Fitting an antibody to a PRC-barrel domain protein

How can an antibody grip a surface where acidic and basic side chains lie among aromatic rings and exposed backbone? Each polar group it covers gives up contact with water, and each nonpolar patch has a shape to match. That is the problem posed by this site on a PRC-barrel domain-containing protein from Micrococcaceae.

The target sequence is: MQGHGYLNALKNAKTAVYGPDSHKIGILGNIYMDRGSGDADFVTVHLGLFGSEECVVSLVGAEISKGHLHVAFPKDVIKHAPNIDPLAELDDETKKNLDEYYAHFGPEPLD

The starting antibody Fv is: VH: EVQLVQSGAEVKKPGSSVKVSCKASGGSSSSYTISWVRQAPGQGLEWMGVIFMRYGIANYAQKFQGRVTITADESTSTAYMELSSLRSEDTAVYYCAREWFFDDGDSVTYWGQGTLVTVSS VL: NFMLTQPHSVSESPGKTVTISCTRSSGSFKGYSAQWYQQRPGSAPTTVIYENSNRPSGVPDRFSGSIDSSSNSASLTISGLKTEDEADYYCQSRDSKPMSYVFGGGTKLTVL

Co-folded model of the target and the binder:
Amino acid sequence: MQGHGYLNALKNAKTAVYGPDSHKIGILGNIYMDRGSGDADFVTVHLGLFGSEECVVSLVGAEISKGHLHVAFPKDVIKHAPNIDPLAELDDETKKNLDEYYAHFGPEPLD
Amino acid sequence: EVQLVQSGAEVKKPGSSVKVSCKASGGSSSSYTISWVRQAPGQGLEWMGVIFMRYGIANYAQKFQGRVTITADESTSTAYMELSSLRSEDTAVYYCAREWFFDDGDSVTYWGQGTLVTVSS
Amino acid sequence: NFMLTQPHSVSESPGKTVTISCTRSSGSFKGYSAQWYQQRPGSAPTTVIYENSNRPSGVPDRFSGSIDSSSNSASLTISGLKTEDEADYYCQSRDSKPMSYVFGGGTKLTVL
Repeated sequence: MQGHGYLNALKNAKTAVYGPDSHKIGILGNIYMDRGSGDADFVTVHLGLFGSEECVVSLVGAEISKGHLHVAFPKDVIKHAPNIDPLAELDDETKKNLDEYYAHFGPEPLD
Repeated sequence: EVQLVQSGAEVKKPGSSVKVSCKASGGSSSSYTISWVRQAPGQGLEWMGVIFMRYGIANYAQKFQGRVTITADESTSTAYMELSSLRSEDTAVYYCAREWFFDDGDSVTYWGQGTLVTVSS
Repeated sequence: NFMLTQPHSVSESPGKTVTISCTRSSGSFKGYSAQWYQQRPGSAPTTVIYENSNRPSGVPDRFSGSIDSSSNSASLTISGLKTEDEADYYCQSRDSKPMSYVFGGGTKLTVL
């Protein structure tokens, strides 16, 4: 994933997140870092107009384009991913479960 | 707009298999899920499994693991549910259900009309 | 795995208000939202509430949904009760570990 400093700026701007078909997924929420590499590995996305549901999405295959975060997975995949307690950190077991989940779908080609 | 049309009623003998189809039409999303839910006479709704139509990847309720197969033909927007080794307690109405996604990411469920499967000895 | 527990039946008079509860045994409705379905005899279910509190187009505003995080419950409230509301009502939610959809046992609403 590109620099986490820029991603934090996008978070503060409440930037839209797009899927592989260029459809809006939702609004960027929290950013999670891999402690070993220091790179961002997961984010949350608030689904719905008022963010009624917050989902965790893998940054595998993600990119930043024209000020927006583009993730490699569509809404239905993201909606069914393992969810988190909004007050909890992403521990190693949860990240493993998320990695296993997203590995089934693989990154979609981005336009 | 969003429609789910299922195949017609079936009468089956114990030990045989049934395959029910569900054709989805309407909506703009190229990636969506179809769930299969059954309801035995006088009973509640029981989830059987779900398929990610774009990927052909299915997940099954533990109760049905090994007896149910859910498949997709993305080119015709049709999902199939096949239940094997039928028993009399498999007599039920089988529904398909689709999550339809609004632009903001919220989703609502639309239901097919149901398919009665009768397993008679 | 989790369970959704609903009362087996509720009854109330026309014009009154009824609330049907749905208690989630683990996880939360904030993480995995509640859906509510109405099923009249002989008919397929139809959605009356999605994403905890939203109404699909065509559902009267006398239907409302809410969640209570402290009791980990969802509620369907029907005000101005009409005889046509007599039906079975199911709550539904999902989990991701394992991936599953779970229905409550259903509540038969009788309008006396």

Antibody residues are marked VH or VL and numbered sequentially along each chain, rather than by an antibody convention. All structures here, and all gains, losses and ties, are computed rather than measured. Each design is compared with the parent sequence, meaning the best one so far.

What does VL M99F do? Predicted binding is about the same, and the parent sequence stays. Methionine rests against target H80, whereas phenylalanine only grazes it. Close packing between these two positions therefore seems dispensable, at least with another nonpolar side chain in place.

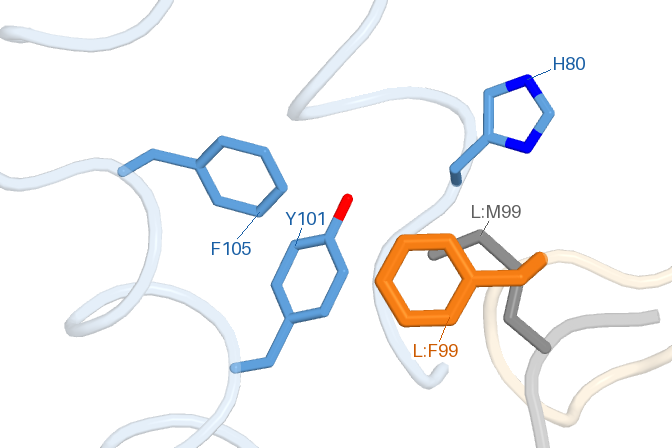
VL M99F is shown with the old side chain in gray, the new one in orange, and target H80, Y101 and F105 in blue. These views use one predicted model apiece and draw its polar contacts as dashes; the description keeps to bonds found in a majority of the models.

How does the charge reversal VL E51R fare? Predicted binding is far weaker, so the replacement is dropped. The glutamate forms a salt bridge with target K79, although it also lies near the acidic target E53. With arginine, the complex cannot be modelled reliably. Pairing with the lysine probably matters more than relieving repulsion between the acids.

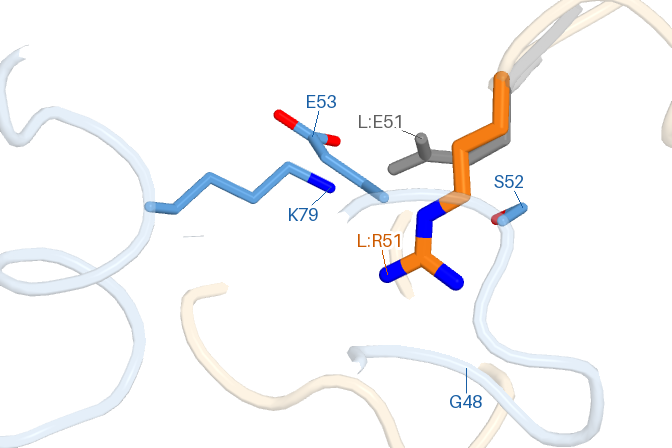
VL E51R is overlaid on the parent pose near target G48, S52, E53 and K79.

What happens with VH T33R? This design is rejected, with much weaker predicted binding. Threonine sits against target D76, and the arginine version has no dependable placement. An opposite charge may look inviting, but a long side chain plausibly lacks room where a small one already touches the target.

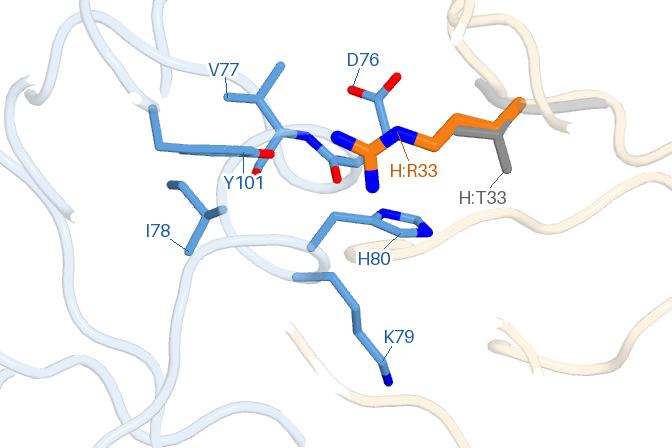
VH T33R is overlaid on the parent pose beside target D76, V77, K79 and H80.

What follows from VH D104I? Predicted binding becomes far weaker, and aspartate stays. It lies against target G48 and L49, with a backbone-to-backbone hydrogen bond to the glycine. Isoleucine could in principle make that bond too, yet it yields no trustworthy complex, so the contacts leave this loss unexplained.

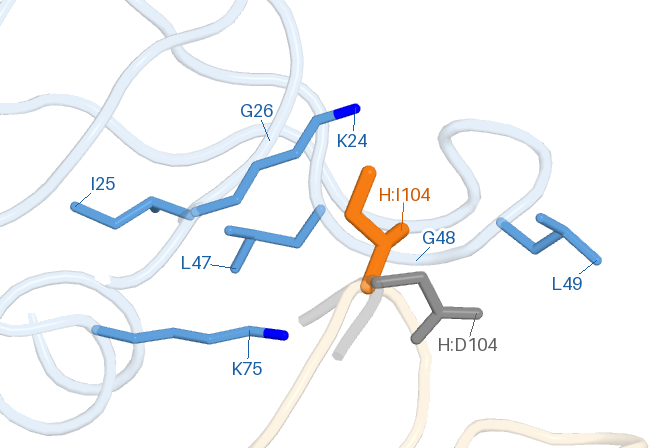
VH D104I appears with target residues including L47, G48, L49 and K75.

How does VH S31Y compare? Predicted binding is stronger, and this design becomes the parent sequence. Serine touches target P74 and hydrogen-bonds to target D76. Tyrosine keeps the proline contact, reaches target P20, D21 and E108, and hydrogen-bonds to that glutamate instead. A broad ring with a polar tip seems well suited to prolines bordered by acids.

Other contacts shift as well. Hydrogen bonds form from VH Y55 to the backbone of target F105, and from the backbone of VL S33 to target E53. VH G105 takes over from VH F102 in bonding to target K75, while VH F101 leaves target K79 and VH D104 loses its bond to target G48.

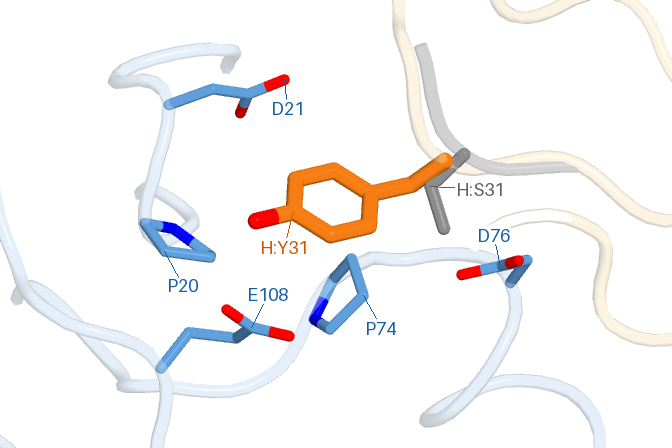
VH S31Y is shown among target P20, D21, P74, D76 and E108.

What comes of pairing VH S28Y with VL N54I? The pair gives stronger predicted binding, and both enter the parent sequence. The old serine scarcely reaches target H23, and the asparagine only brushes target F50. Now tyrosine lies against the histidine and isoleucine against the phenylalanine. VL Y101 also gains packing against target H80. Covering the target's rings probably helps, though neither replacement can be credited alone.

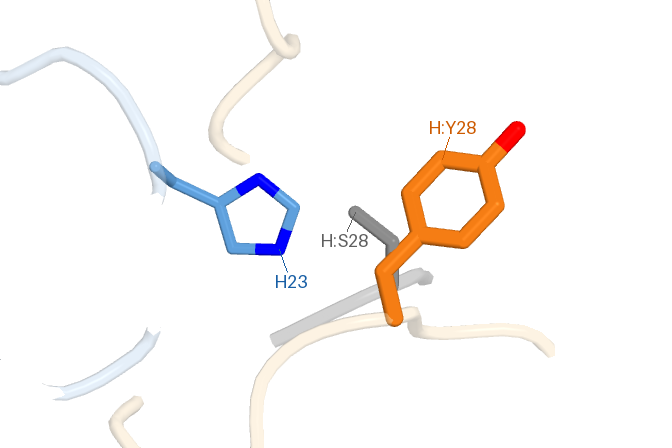
VH S28Y is shown beside target H23.

What about VH E99R together with VL M99Y? Predicted binding is much weaker, and neither is kept. In the parent sequence, the glutamate forms a salt bridge with target K79 and the methionine contacts target H80. The new complex is too uncertain to interpret. Facing the lysine with another positive charge is a likely cause, but the tyrosine may contribute.

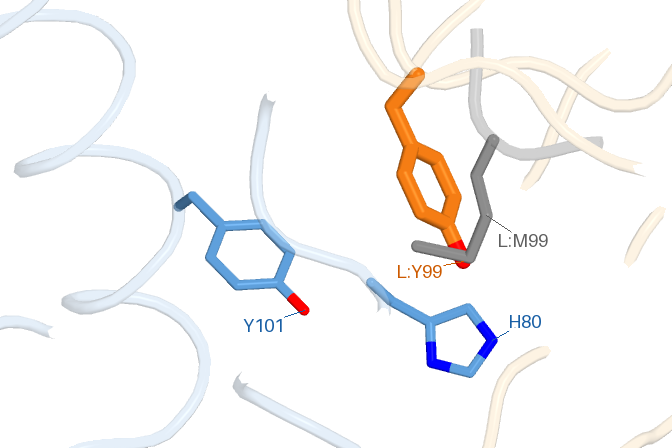
VL M99Y appears with target H80 and Y101.

How does VL M99H behave on its own? It makes predicted binding far weaker, so methionine remains. Histidine settles against target Y101 instead of target H80. Although VL P98 gains contact with target P82, hydrogen bonds disappear between VL S33 and target E53, VL S96 and target N83, and VL Y101 and target H80. Since phenylalanine is tolerated in an earlier background, the trouble may be a polar ring unsettling the surrounding loops.

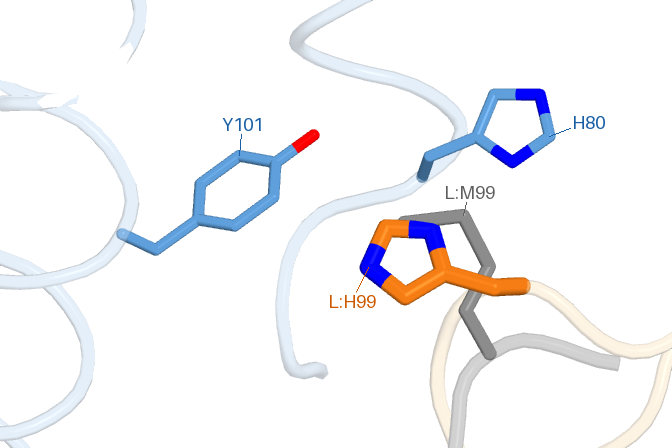
VL M99H is shown near target H80 and Y101.

What is the effect of VH Y55F with VL S96N? Predicted binding is stronger, and both pass into the parent sequence. Phenylalanine retains the tyrosine's packing against target P74, V77, F105 and E108, while giving up hydrogen bonds to the last two. In VL, serine touches target P82 and bonds to the backbone of target N83. Asparagine instead bonds to the backbone of target K79, H80 and A81, and nestles against the latter two. Its amide, both donor and acceptor, plausibly suits exposed backbone, but the gain belongs to the pair.

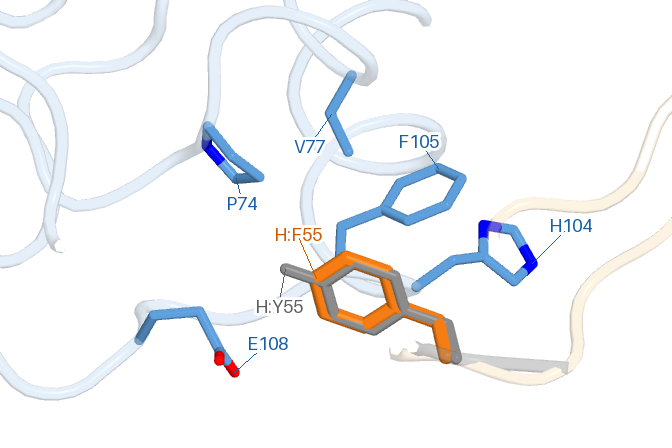
VH Y55F is shown among target P74, V77, H104, F105 and E108.

Where does VL R94W lead? Predicted binding is weaker, and arginine is retained. Despite lying against the positive target K79, arginine bonds to that residue's backbone and forms a salt bridge with target E53. Tryptophan touches target K79 and H80 but makes neither polar link. VL S33 also loses its packing and backbone bond with target E53, and VL N96 its bond to target H80. Ring contact apparently cannot repay the loss of this network.

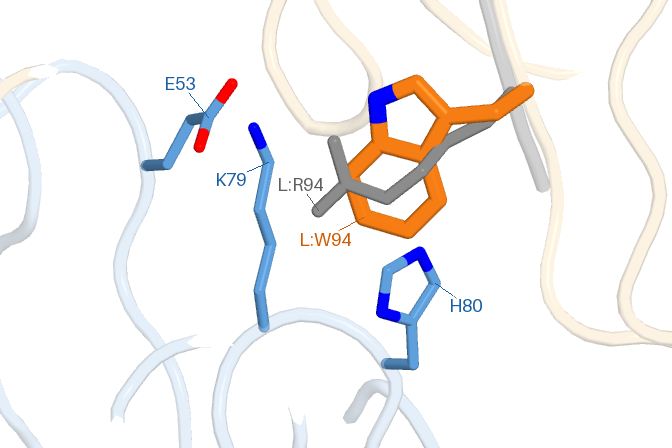
VL R94W appears beside target E53, K79 and H80.

What if VL I54N and VL N96S restore two starting residues? The result is weaker predicted binding, so the parent sequence stands. Asparagine hardly reaches target F50, which isoleucine covers. Serine returns to target P82 and N83, giving up the backbone bonds to target K79, H80 and A81. This supports the two earlier VL replacements as a pair, without separating their contributions.

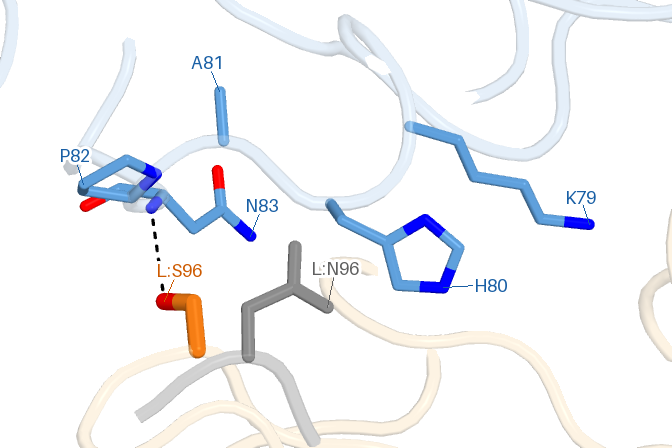
VL N96S is shown along target K79, H80, A81, P82 and N83.

How do VH D103F and VL Y101S fare together? Predicted binding is far weaker, and both are discarded. The aspartate hydrogen-bonds to target H23, while the tyrosine both touches and hydrogen-bonds to target H80. No reliable arrangement emerges after the replacements. Depriving the histidines of their partners may be responsible, though either change could dominate.

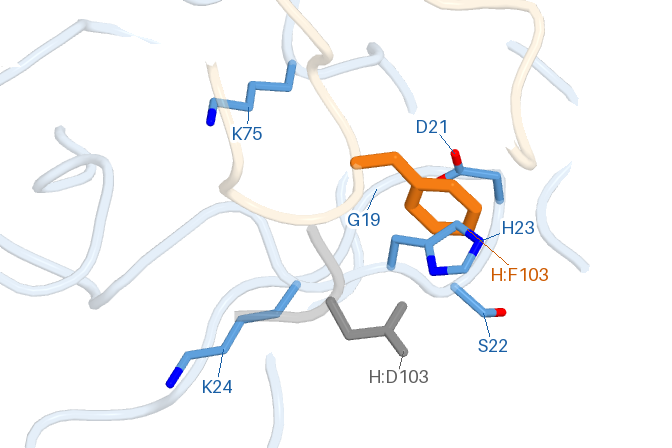
VH D103F is overlaid on the parent pose near target D21, H23, K24 and K75.

What results from VH R54K plus VH G105D? This design has weaker predicted binding and is set aside. Arginine forms a salt bridge with target E108, which the shorter lysine scarcely reaches. Aspartate adds contact with target L49, but the glycine's backbone bond to target K75 goes, as does the bond from VH D106 to the backbone of target L49. Lost reach, lost backbone flexibility or both could explain the decline.

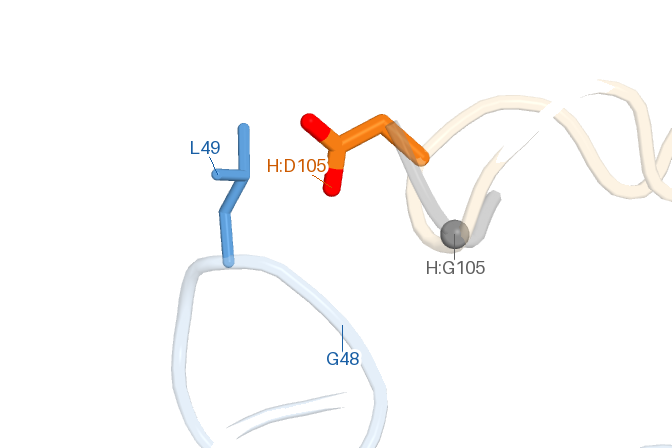
VH G105D is shown near target G48 and L49, with the parent antibody overlaid on the new pose.

What does VH Y31K change? Predicted binding turns much weaker, so tyrosine stays. Its ring spans target P20, D21, P74 and E108, with a hydrogen bond to the last, whereas the lysine design cannot be placed with confidence. Serine is workable here and tyrosine better, which suggests that shape and neutral hydrogen bonding count for more than a charge opposite to the nearby acids.

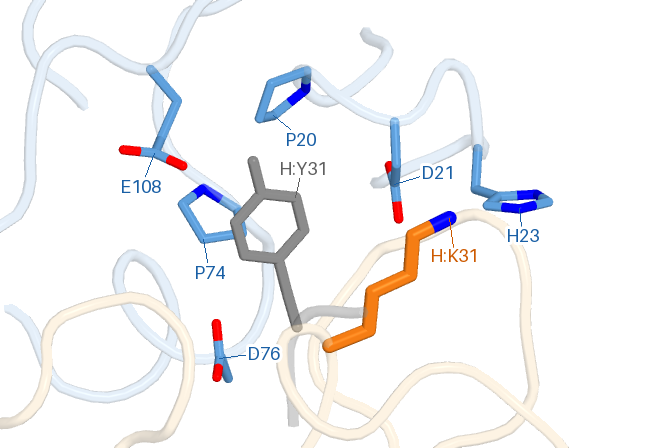
VH Y31K is overlaid on the parent pose among target P20, D21, P74, D76 and E108.

What happens when VH I57F accompanies VL S33K? Predicted binding is far weaker, and neither is adopted. Phenylalanine contacts target H104 and F105, just as isoleucine does. Serine fits against target E53 and hydrogen-bonds to it through both backbone and side chain, while lysine bonds to target S52 instead. VH F101 regains contact with target K79. Losing the serine's close fit is the more visible explanation, but the larger ring is not tested separately.

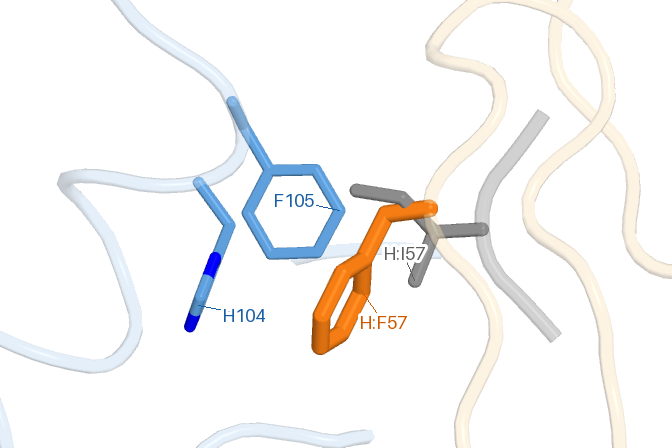
VH I57F appears beside target H104 and F105.

The best design overall carries VH S28Y, S31Y and Y55F with VL N54I and S96N. Its predicted binding is far stronger than that of the starting antibody, and its interface is modelled with confidence.

Its sequence is: VH: EVQLVQSGAEVKKPGSSVKVSCKASGGYSSYYTISWVRQAPGQGLEWMGVIFMRFGIANYAQKFQGRVTITADESTSTAYMELSSLRSEDTAVYYCAREWFFDDGDSVTYWGQGTLVTVSS VL: NFMLTQPHSVSESPGKTVTISCTRSSGSFKGYSAQWYQQRPGSAPTTVIYENSIRPSGVPDRFSGSIDSSSNSASLTISGLKTEDEADYYCQSRDNKPMSYVFGGGTKLTVL

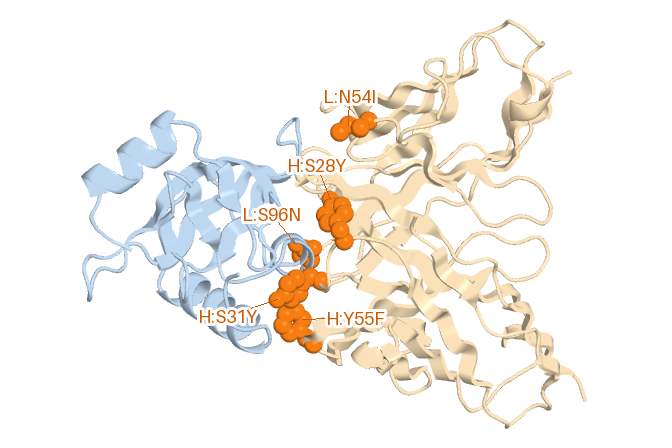
The whole final complex is shown with the target in pale blue, the antibody in pale orange and the side chains that differ from the start as orange spheres.

For this target, the predictions favor aromatic and nonpolar side chains over its prolines and rings. The clearest case is VH Y31 against target P20 and P74. VH F52, F55 and I57 cover the patch around target V77, H104 and F105, while VH Y28 meets target H23 and VL I54 meets target F50. Of the adopted replacements, only the tyrosine at VH 31 is tested alone.

The predictions also favor closely matched polar partners: acids at VL 51 and VH 99 for target K79, arginine at VL 94 and a small serine at VL 33 for target E53, and arginine at VH 54 for target E108. VL N96 bonds to exposed backbone, VH D103 and VL Y101 engage the target's histidines, and VH G105 offers its backbone to target K75. Much of this evidence comes from paired replacements.

The models argue for keeping VH 33 small, VH 104 as aspartate and VL 99 nonpolar. They argue against trading a polar network for bulk, and against adding a positive charge merely because a target acid is nearby.